# Redesigning a two-helix minibinder against an ArnR1-like winged helix-turn-helix protein

## The starting design and how it sits

The target is an ArnR1-like winged helix-turn-helix domain-containing protein from Candidatus Thermoplasmatota; the sequence used may be only one domain of it. Winged helix-turn-helix folds are best known as DNA-binding modules.

Target sequence: MKKKRSKSRVVFDVLSIIAQEDKCTVSIILRRANVSYSVFKEIEENLKKKNLIEVKTNGGKSIYKITKDGKEFLKEWRKFKRLMELYGLEP

The binder is an 86-residue minibinder that places two helices against the target.

Starting design: DEEFERWLREELREEFERLLRKFQERIRSLEEELERPGVSGEEAEEIEREIAETRRQIIELIAAFEKMMRILFGRDRERERERRRS

Co-folded model of the target and the binder:
Amino acid sequence: MKKKRSKSRVVFDVLSIIAQEDKCTVSIILRRANVSYSVFKEIEENLKKKNLIEVKTNGGKSIYKITKDGKEFLKEWRKFKRLMELYGLEP
Amino acid sequence: DEEFERWLREELREEFERLLRKFQERIRSLEEELERPGVSGEEAEEIEREIAETRRQIIELIAAFEKMMRILFGRDRERERERRRS
């Protein structure tokens, strides 16, 4: 039986990948986060709206970067996730 | 997009509440151990250190959750205050 990730875990994974990759593309995100294009576009739209990521598009190619707010958000979220793991609450 | 924000807020709040309950249960359990007959001074000191550490973890958890909520939603509140002032 495959274990389904929570909604917050999917968003956490996407944001983490964007923070890690030097030249983060859509294809990198889809592969590493294991998400469909439609799910990613919903997440992308909201992360941009909240200024957690920025996207630069040149000639149809999009490069994703995490913002200062995004880094700060992820830092706090990692603390939260580590505590969840310590108490066995994280799937 | 308002659905996404509600979705994430609710999920993060649920996770926060579950973890907070676990910390509170741990403190309650440790306090019961501390009141057990025959507890040595050394045992009591260790139990008190564990209670203090768990209380620090609660403070960190609350602070982290509040920062996350401010980053996600605090700007809208700040902009609304500025609009009303002008």

Every structure and every verdict on binding below was computed, and none was measured at the bench.

In the starting model, helix 1 of the binder ran from the target's K7, V11, N46 and K50 to its Y87 and L89. Binder F4 packed on V11 and N46, E5 paired with K50, and L8 and L12 both lay on W77. Further along, E15 reached S8, F80, K81 and M84, while L19 and F23 covered L83 and Y87. Helix 2 ran back the other way: Q57 bonded to Y87, L61 packed on F80 and L83, M68 and I71 met F73, and R75 paired with D69. The site is therefore a greasy strip with charged residues along its edges. Each candidate below was built on the running best at that point.

## F4Y + E15V + A64N

Per the model, F4Y + E15V + A64N probably impairs recognition of the target, so the starting design stayed the running best. In helix 1, Y4 kept V11 and N46 and added K7. V15 still packed on F80 and M84 but lost E15's hydrogen bond to S8 and its salt bridge with K81. In helix 2, A64 had only grazed E76; N64 hydrogen-bonded to it. The lost charge pairing may have mattered, but the three mutations were not separated.

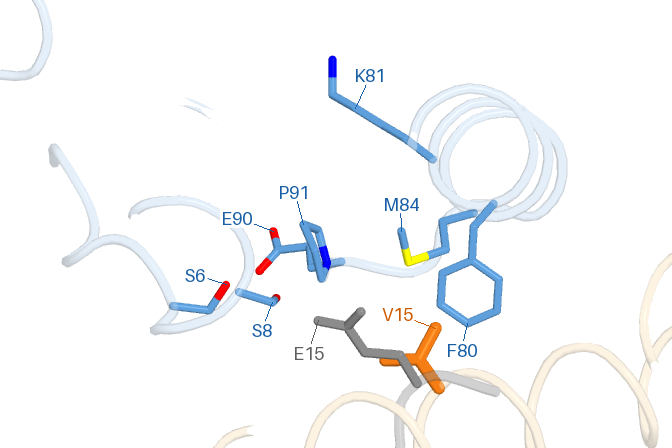
Close-up of E15V, with the old side chain gray, the new one orange and target residues including S8, F80, K81 and M84 blue. Each close-up shows one of several predicted models, with close polar atoms joined by dashes; the text counts only contacts that most of the models share.

## A64E + L72Q

The A64E + L72Q variant was set against the running best, and its predicted binding to the target was found to be far inferior. It was dropped. Both positions are in helix 2. A64 had sat lightly against E76, and L72 had packed on F73 while its backbone hydrogen-bonded to K50. The model could not place either new side chain with confidence, so the new contacts are unknown. One plausible reason is charge: E64 would put a second acid near the target's E76. Polar Q72 may also have contributed.

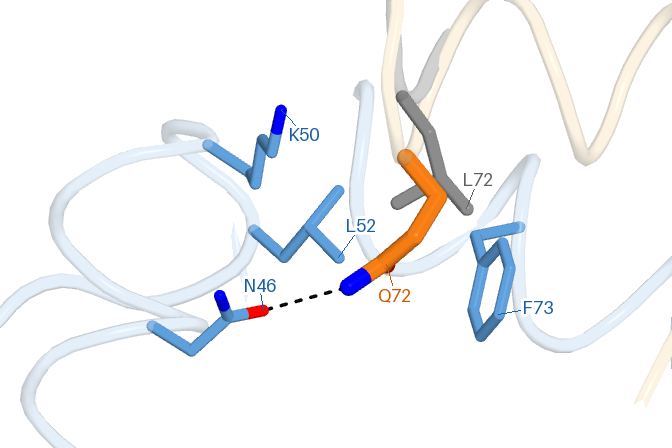
Close-up of L72Q near target residues N46, K50, L52 and F73.

## L12Y

Relative to the running best, L12Y was predicted to make the binder a poorer binder of the target, and it was not kept. L12, in the middle of helix 1, had packed on W77. Y12 kept W77 and added S8 and F73, yet neighbouring E15 lost its salt bridge with K81 and its packing on M84. The larger ring probably cost more around it than it gained.

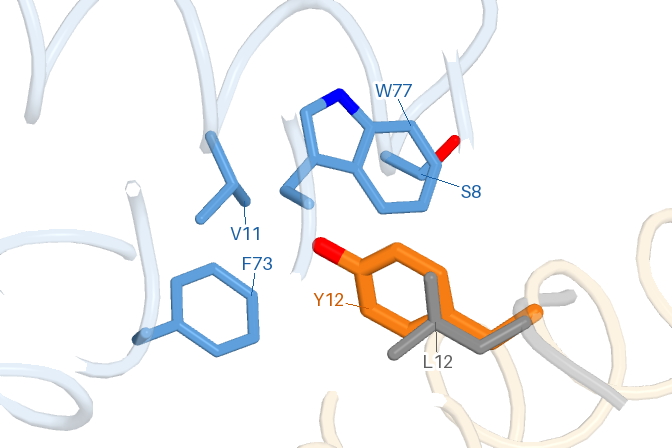
Close-up of L12Y among target residues S8, V11, F73 and W77.

## L12I

Per the model, L12I probably leaves recognition of the target intact; with no gain, the running best was unchanged. I12 packed on W77 just as L12 had. Nearby, F4 picked up E42 and L19 let go of Y87. Isoleucine is about as large and as nonpolar as leucine, which probably explains the even result.

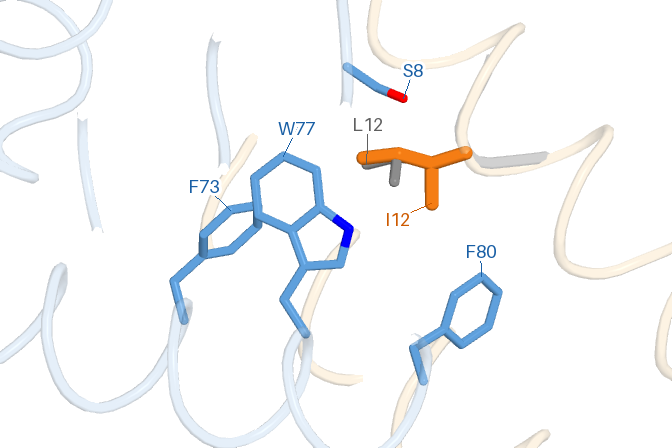
Close-up of L12I among target residues S8, F73, W77 and F80.

## L8Y + E15D + G74R

The L8Y + E15D + G74R variant was set against the running best, and its predicted binding to the target was found to be superior. It became the new running best. In helix 1, L8 had packed on W77; Y8 instead packed on S8, V11 and N46 and hydrogen-bonded to N46. D15 kept F80 and M84 but gave up E15's links to S8 and K81. In helix 2, neither G74 nor R74 held a steady contact. Tyrosine offers both a ring and a polar group, which may suit this mixed patch, though the gain belongs to the set.

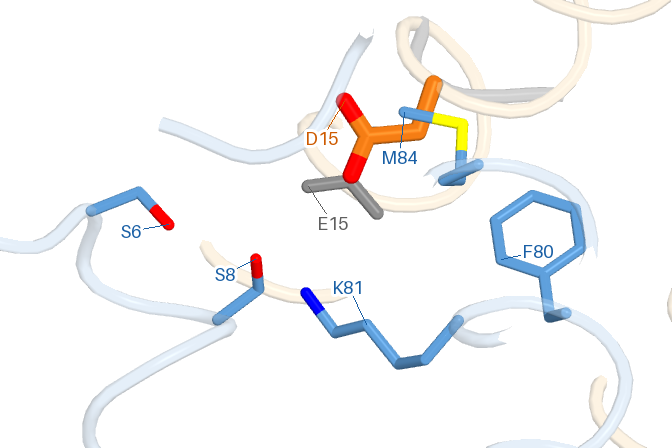
Close-up of E15D near target residues S6, S8, F80, K81 and M84.

## L61Y

Relative to the running best, L61Y was predicted to make the binder a poorer binder of the target, and it was rejected. L61, in helix 2, packed on F80 and L83, and Y61 packed on the same two. The changes came at the far end of helix 1: Y8 lost its hydrogen bond to N46, E5 lost N46, and F4 exchanged I43 for N46. The contacts at position 61 itself do not explain the drop.

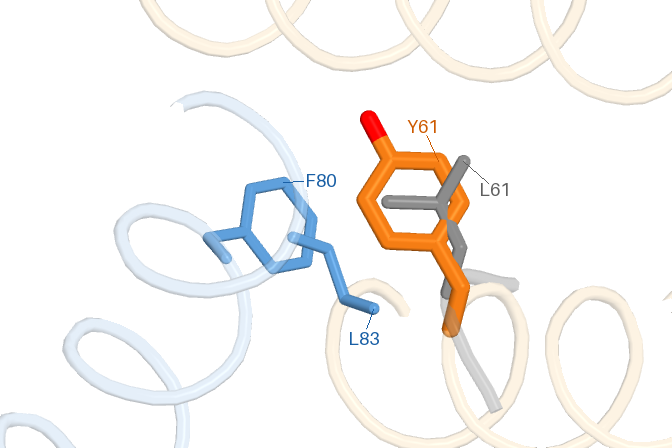
Close-up of L61Y against target residues F80 and L83.

## E5K + Y8R + K22E

Per the model, E5K + Y8R + K22E probably impairs recognition of the target, and the running best stood. All three positions are in helix 1. E5 had packed on N46 and K50, and Y8 on S8, V11 and N46; K5 and R8 held nothing steadily. E22 still packed on L89, as K22 had. Lysine at position 5 would face the target's K50 with like charge, a likely part of the loss, but the mutations were only tried together.

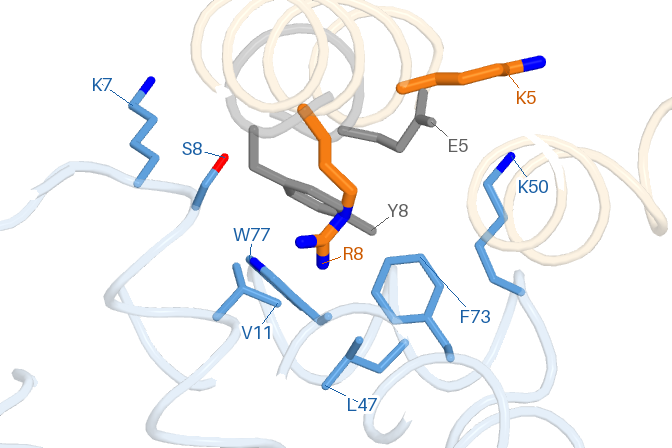
Close-up of Y8R and E5K, with target residues including K7, S8, V11 and K50.

## Q57Y + A64V

The Q57Y + A64V variant was set against the running best, and its predicted binding to the target was found to be superior. It was carried forward. Both positions are in helix 2. Q57 had packed on L83 and hydrogen-bonded to Y87; Y57 gave up that bond and packed on L83 and L86. A64 had only brushed E76, whereas V64 packed on E76, K79 and F80. More nonpolar surface over this greasy strip is the likely reason, though the two mutations share the credit.

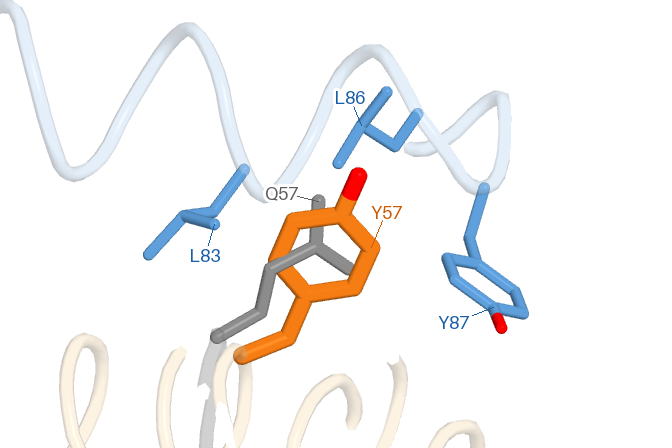
Close-up of Q57Y among target residues L83, L86 and Y87.

## R18K + L61I + L72F

Relative to the running best, R18K + L61I + L72F was predicted to make the binder a far poorer binder of the target. It was discarded. In helix 1, R18 had grazed M84 and L89, and K18 grazed only L89. In helix 2, I61 kept F80 and L83, and F72 kept both its packing on F73 and its backbone hydrogen bond to K50. Y57 lost L86. These small shifts do not account for so large a fall.

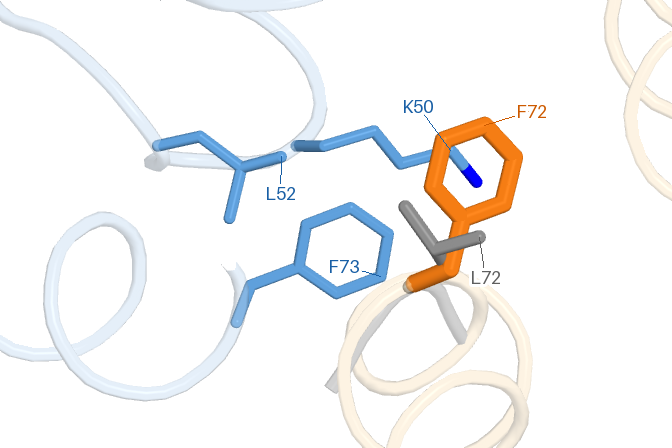
Close-up of L72F in the R18K + L61I + L72F candidate, near target residues K50, L52 and F73.

## L19T

Per the model, L19T probably enhances recognition of the target, and it became part of the running best. L19, in helix 1, had packed on L83, M84, Y87 and L89; T19 kept only M84. Around it, F23 gained L86 and Y57 gained Y87, while F4 lost E42 and K22 lost Y87. A smaller side chain may have left room for the neighbouring aromatics to settle.

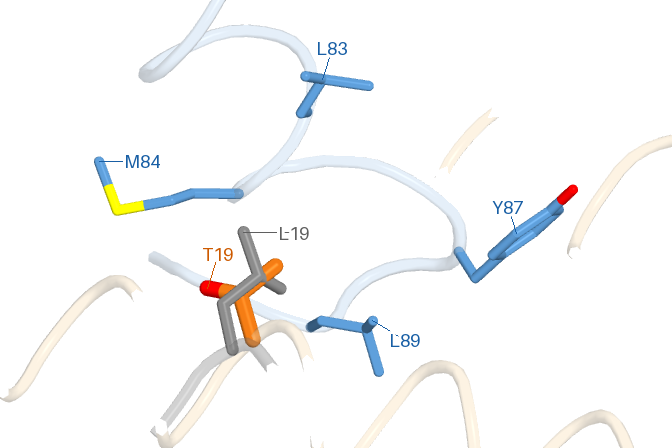
Close-up of L19T among target residues L83, M84, Y87 and L89.

## Y8M + E60V + R74H

The Y8M + E60V + R74H variant was set against the running best, and its predicted binding to the target was found to be indistinguishable. The running best was kept. In helix 1, Y8 had packed on S8 and V11; M8 kept both and added F12. In helix 2, E60's packing on L83 thinned to a graze in V60, and H74 lost the salt bridges R74 had formed with D69 and E72. Methionine is also large and nonpolar, which may be why position 8 still packed well.

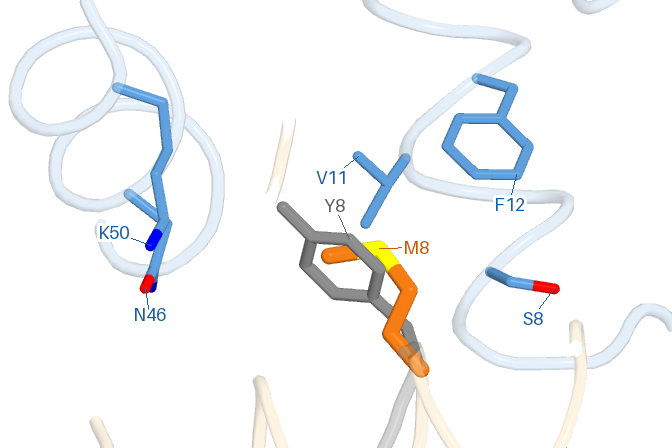
Close-up of Y8M among target residues S8, V11, F12, N46 and K50.

## R74L

Relative to the running best, R74L was predicted to make the binder an equivalent binder of the target, so nothing was carried forward. R74, near the end of helix 2, had paired with D69 and E72. L74 touched nothing steadily, but neighbouring R75 took up salt bridges with the same two acids. That substitution of one positive charge for another probably cushioned the loss.

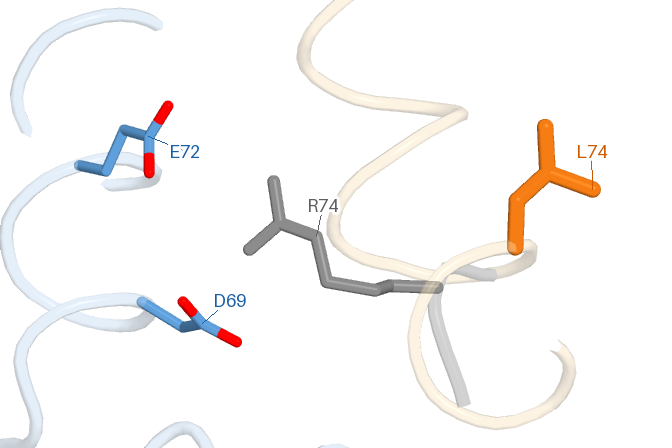
Close-up of R74L near target residues D69 and E72.

## F4Y + E53P + K67F

Per the model, F4Y + E53P + K67F probably impairs recognition of the target, and it was set aside. In helix 1, F4 had packed on V11, I43 and N46; Y4 kept I43 and moved to K7, V39 and E42. In helix 2, P53 lost E53's light touch on Y87, and F67 packed on E72 and E76 without K67's salt bridge to E76. Proline is a poor fit inside a helix and may be to blame, but the trio was not split.

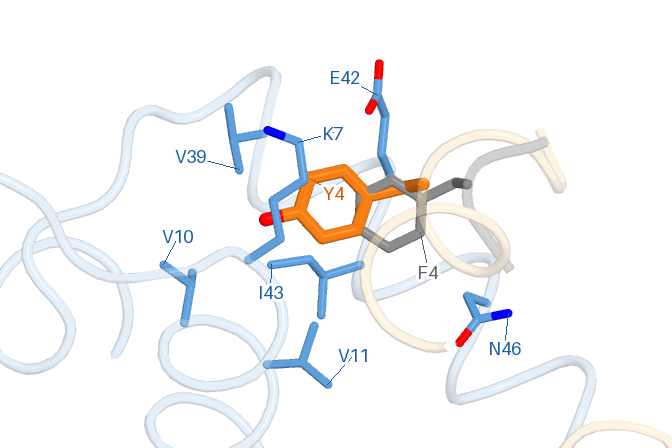
Close-up of F4Y, with target residues including K7, V11, V39, E42, I43 and N46.

## L72F

The L72F variant was set against the running best, and its predicted binding to the target was found to be indistinguishable. The running best did not change. L72, in helix 2, packed on F73 with a backbone hydrogen bond to K50. F72 lost that bond but packed on both K50 and F73. One nonpolar side chain replaced another here, so an even result is reasonable.

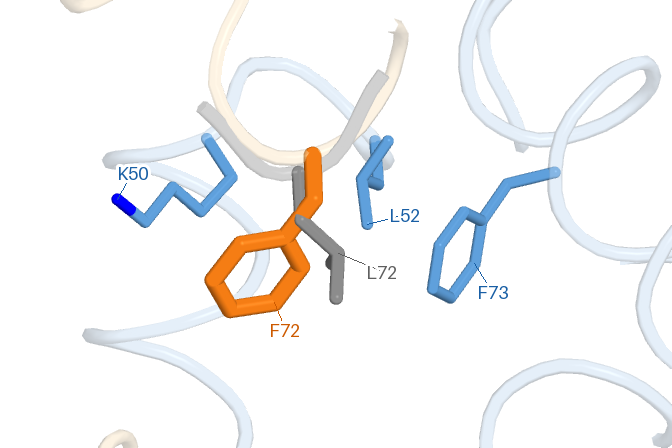
Close-up of L72F on its own, near target residues K50, L52 and F73.

## M68P + L72F + F73L

Relative to the running best, M68P + L72F + F73L was predicted to make the binder a far poorer binder of the target. It was not kept. All three positions are in helix 2. M68 had packed on the target's F73, E76, W77 and F80, L72 on the target's F73, and the binder's own F73 had only skimmed K50. None of the replacements could be placed reliably. Because L72F alone was tolerated, suspicion falls on the other two, especially a proline within a helix.

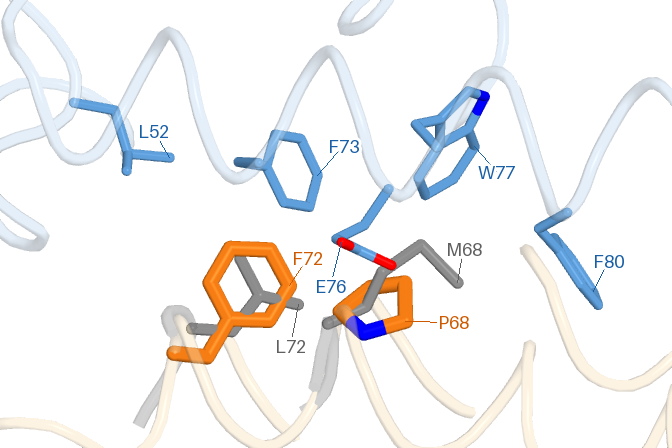
Close-up of M68P and L72F near target residues L52, F73, E76, W77 and F80.

## E2D + F4W + K67R

Per the model, E2D + F4W + K67R probably leaves recognition of the target intact, and the running best remained in place. In helix 1, E2 had skimmed K49, while D2 formed a salt bridge with it. W4 kept V11 and I43, lost N46, and added K7, V39 and E42, with a hydrogen bond to E42. In helix 2, R67 kept K67's packing and salt bridge with E76 but came near the like-charged K79. Aromatic and charge character were all preserved, which fits the even outcome.

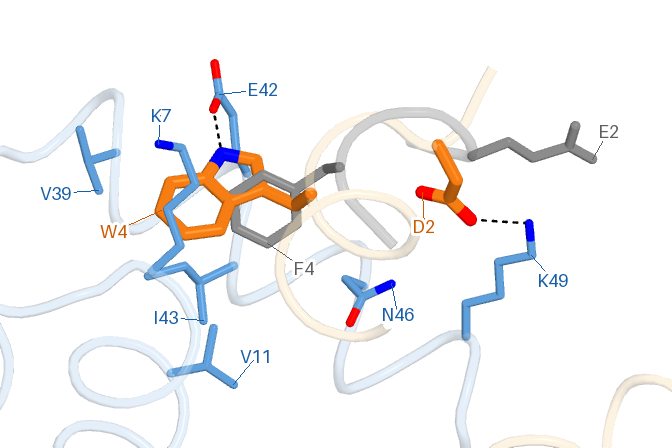
Close-up of F4W and E2D, with target residues including K7, V11, E42, I43 and K49.

## K22W + F23E + T54M

The K22W + F23E + T54M variant was set against the running best, and its predicted binding to the target was found to be inferior. It was dropped. In helix 1, K22 had packed on L89 and hydrogen-bonded to its backbone; W22 packed on Y87 instead. F23 had covered L86, Y87 and L89, but E23 kept only Y87, with a hydrogen bond. In helix 2, M54 turned a graze on Y87 into packing. A charged side chain where a ring had covered leucines is a likely cost, though not an isolated one.

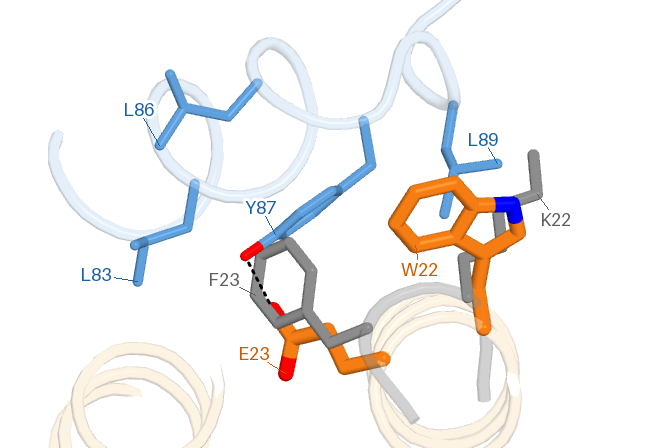
Close-up of F23E and K22W among target residues L83, L86, Y87 and L89.

## L12Q + K22Y + L61A

Relative to the running best, L12Q + K22Y + L61A was predicted to make the binder a far poorer binder of the target, and it was rejected. In helix 1, L12 by now only skimmed F73 and F80; Q12 hydrogen-bonded to S8 and packed on W77. Y22 exchanged K22's contacts with L89 for packing on Y87. In helix 2, A61 merely grazed L83, where L61 had packed on F80 and L83. Alanine's small size probably left that spot underfilled, but the share of each mutation is unknown.

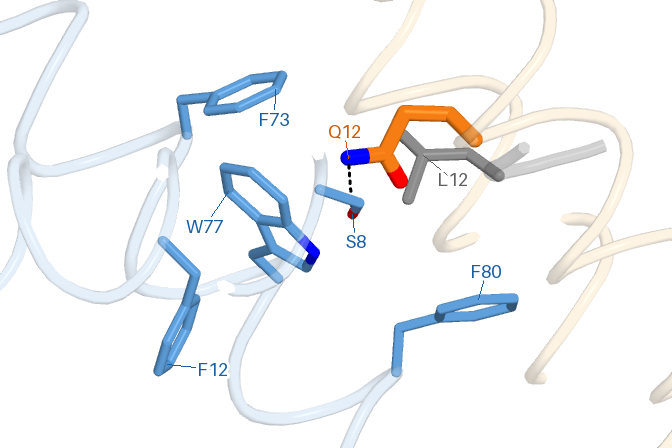
Close-up of L12Q among target residues S8, F12, F73, W77 and F80.

## F23T + E60A + R74H

Per the model, F23T + E60A + R74H probably impairs recognition of the target, so the running best held. In helix 1, T23 packed only on Y87, losing F23's hold on L86 and L89. In helix 2, A60 just skimmed L83, and H74 just skimmed D69 in place of R74's salt bridges with D69 and E72. D76 also lost its salt bridge with K50. The smaller, more polar threonine is a likely contributor, but the set was not taken apart.

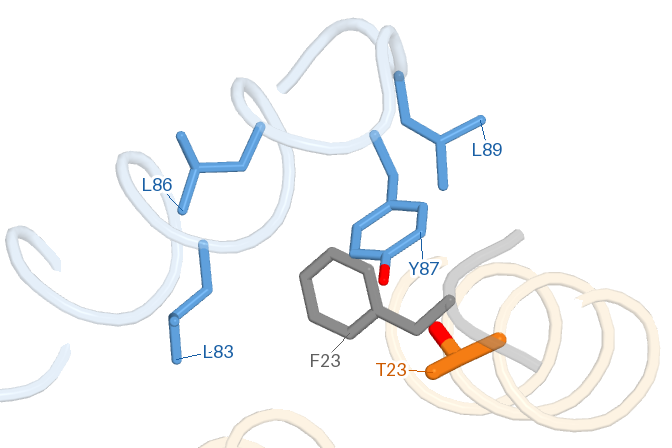
Close-up of F23T among target residues L83, L86, Y87 and L89.

## The overall best

The best design overall was the one reached with L19T. It differs from the start by L8Y, E15D, L19T, Q57Y, A64V and G74R, and is predicted to bind far better than the starting design.

Final design: DEEFERWYREELREDFERTLRKFQERIRSLEEELERPGVSGEEAEEIEREIAETRRYIIELIAVFEKMMRILFRRDRERERERRRS

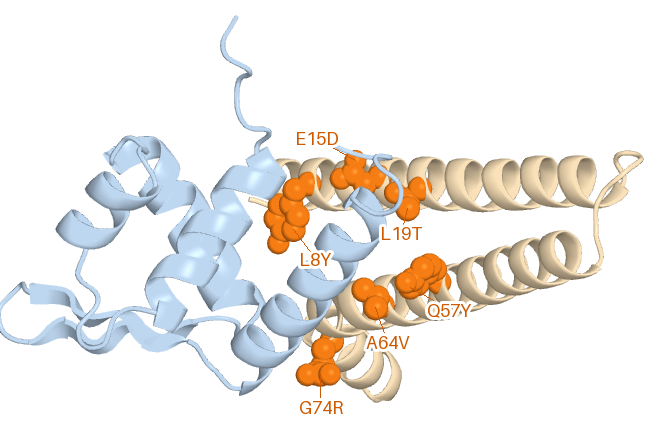
The whole final complex, target pale blue and binder pale orange, with the side chains that differ from the start as orange spheres.

## What this target wants from a binder

The predictions favor a nonpolar core laid along the target's F73, W77, F80, L83 and Y87. On helix 2, position 61 carries much of it and seems to want leucine: tyrosine alone was worse, and isoleucine and alanine each appeared in much weaker sets. Position 68 packs widely as methionine. Position 72 accepts leucine or phenylalanine, while glutamine there came within a failed pair. Tyrosine at 57 and valine at 64 arrived together, so their gain is shared.

On helix 1, position 23 favors phenylalanine over L86, Y87 and L89; both sets that replaced it, with glutamate or threonine, fell. Position 12 takes leucine or isoleucine but not tyrosine. Position 19 is better small, as threonine, the one gain traced to a single mutation. Position 8 suits tyrosine, and methionine held level within a set, whereas arginine came with a loss. Position 4 wants an aromatic: phenylalanine serves and tryptophan was tolerated, while tyrosine appeared only in weaker sets.

Charge belongs at the edges. An acid at position 5 can pair with the target's K50, and a base at 67 with its E76. Arginine at 74 meets D69 and E72 but looks dispensable, since leucine there cost nothing.

The predictions advise against like charges facing K50 or E76, and against proline within helix 2, though those warnings come from combined mutations. Contact counting alone is also a poor guide here: L19T touched less of the target and was still predicted to bind better.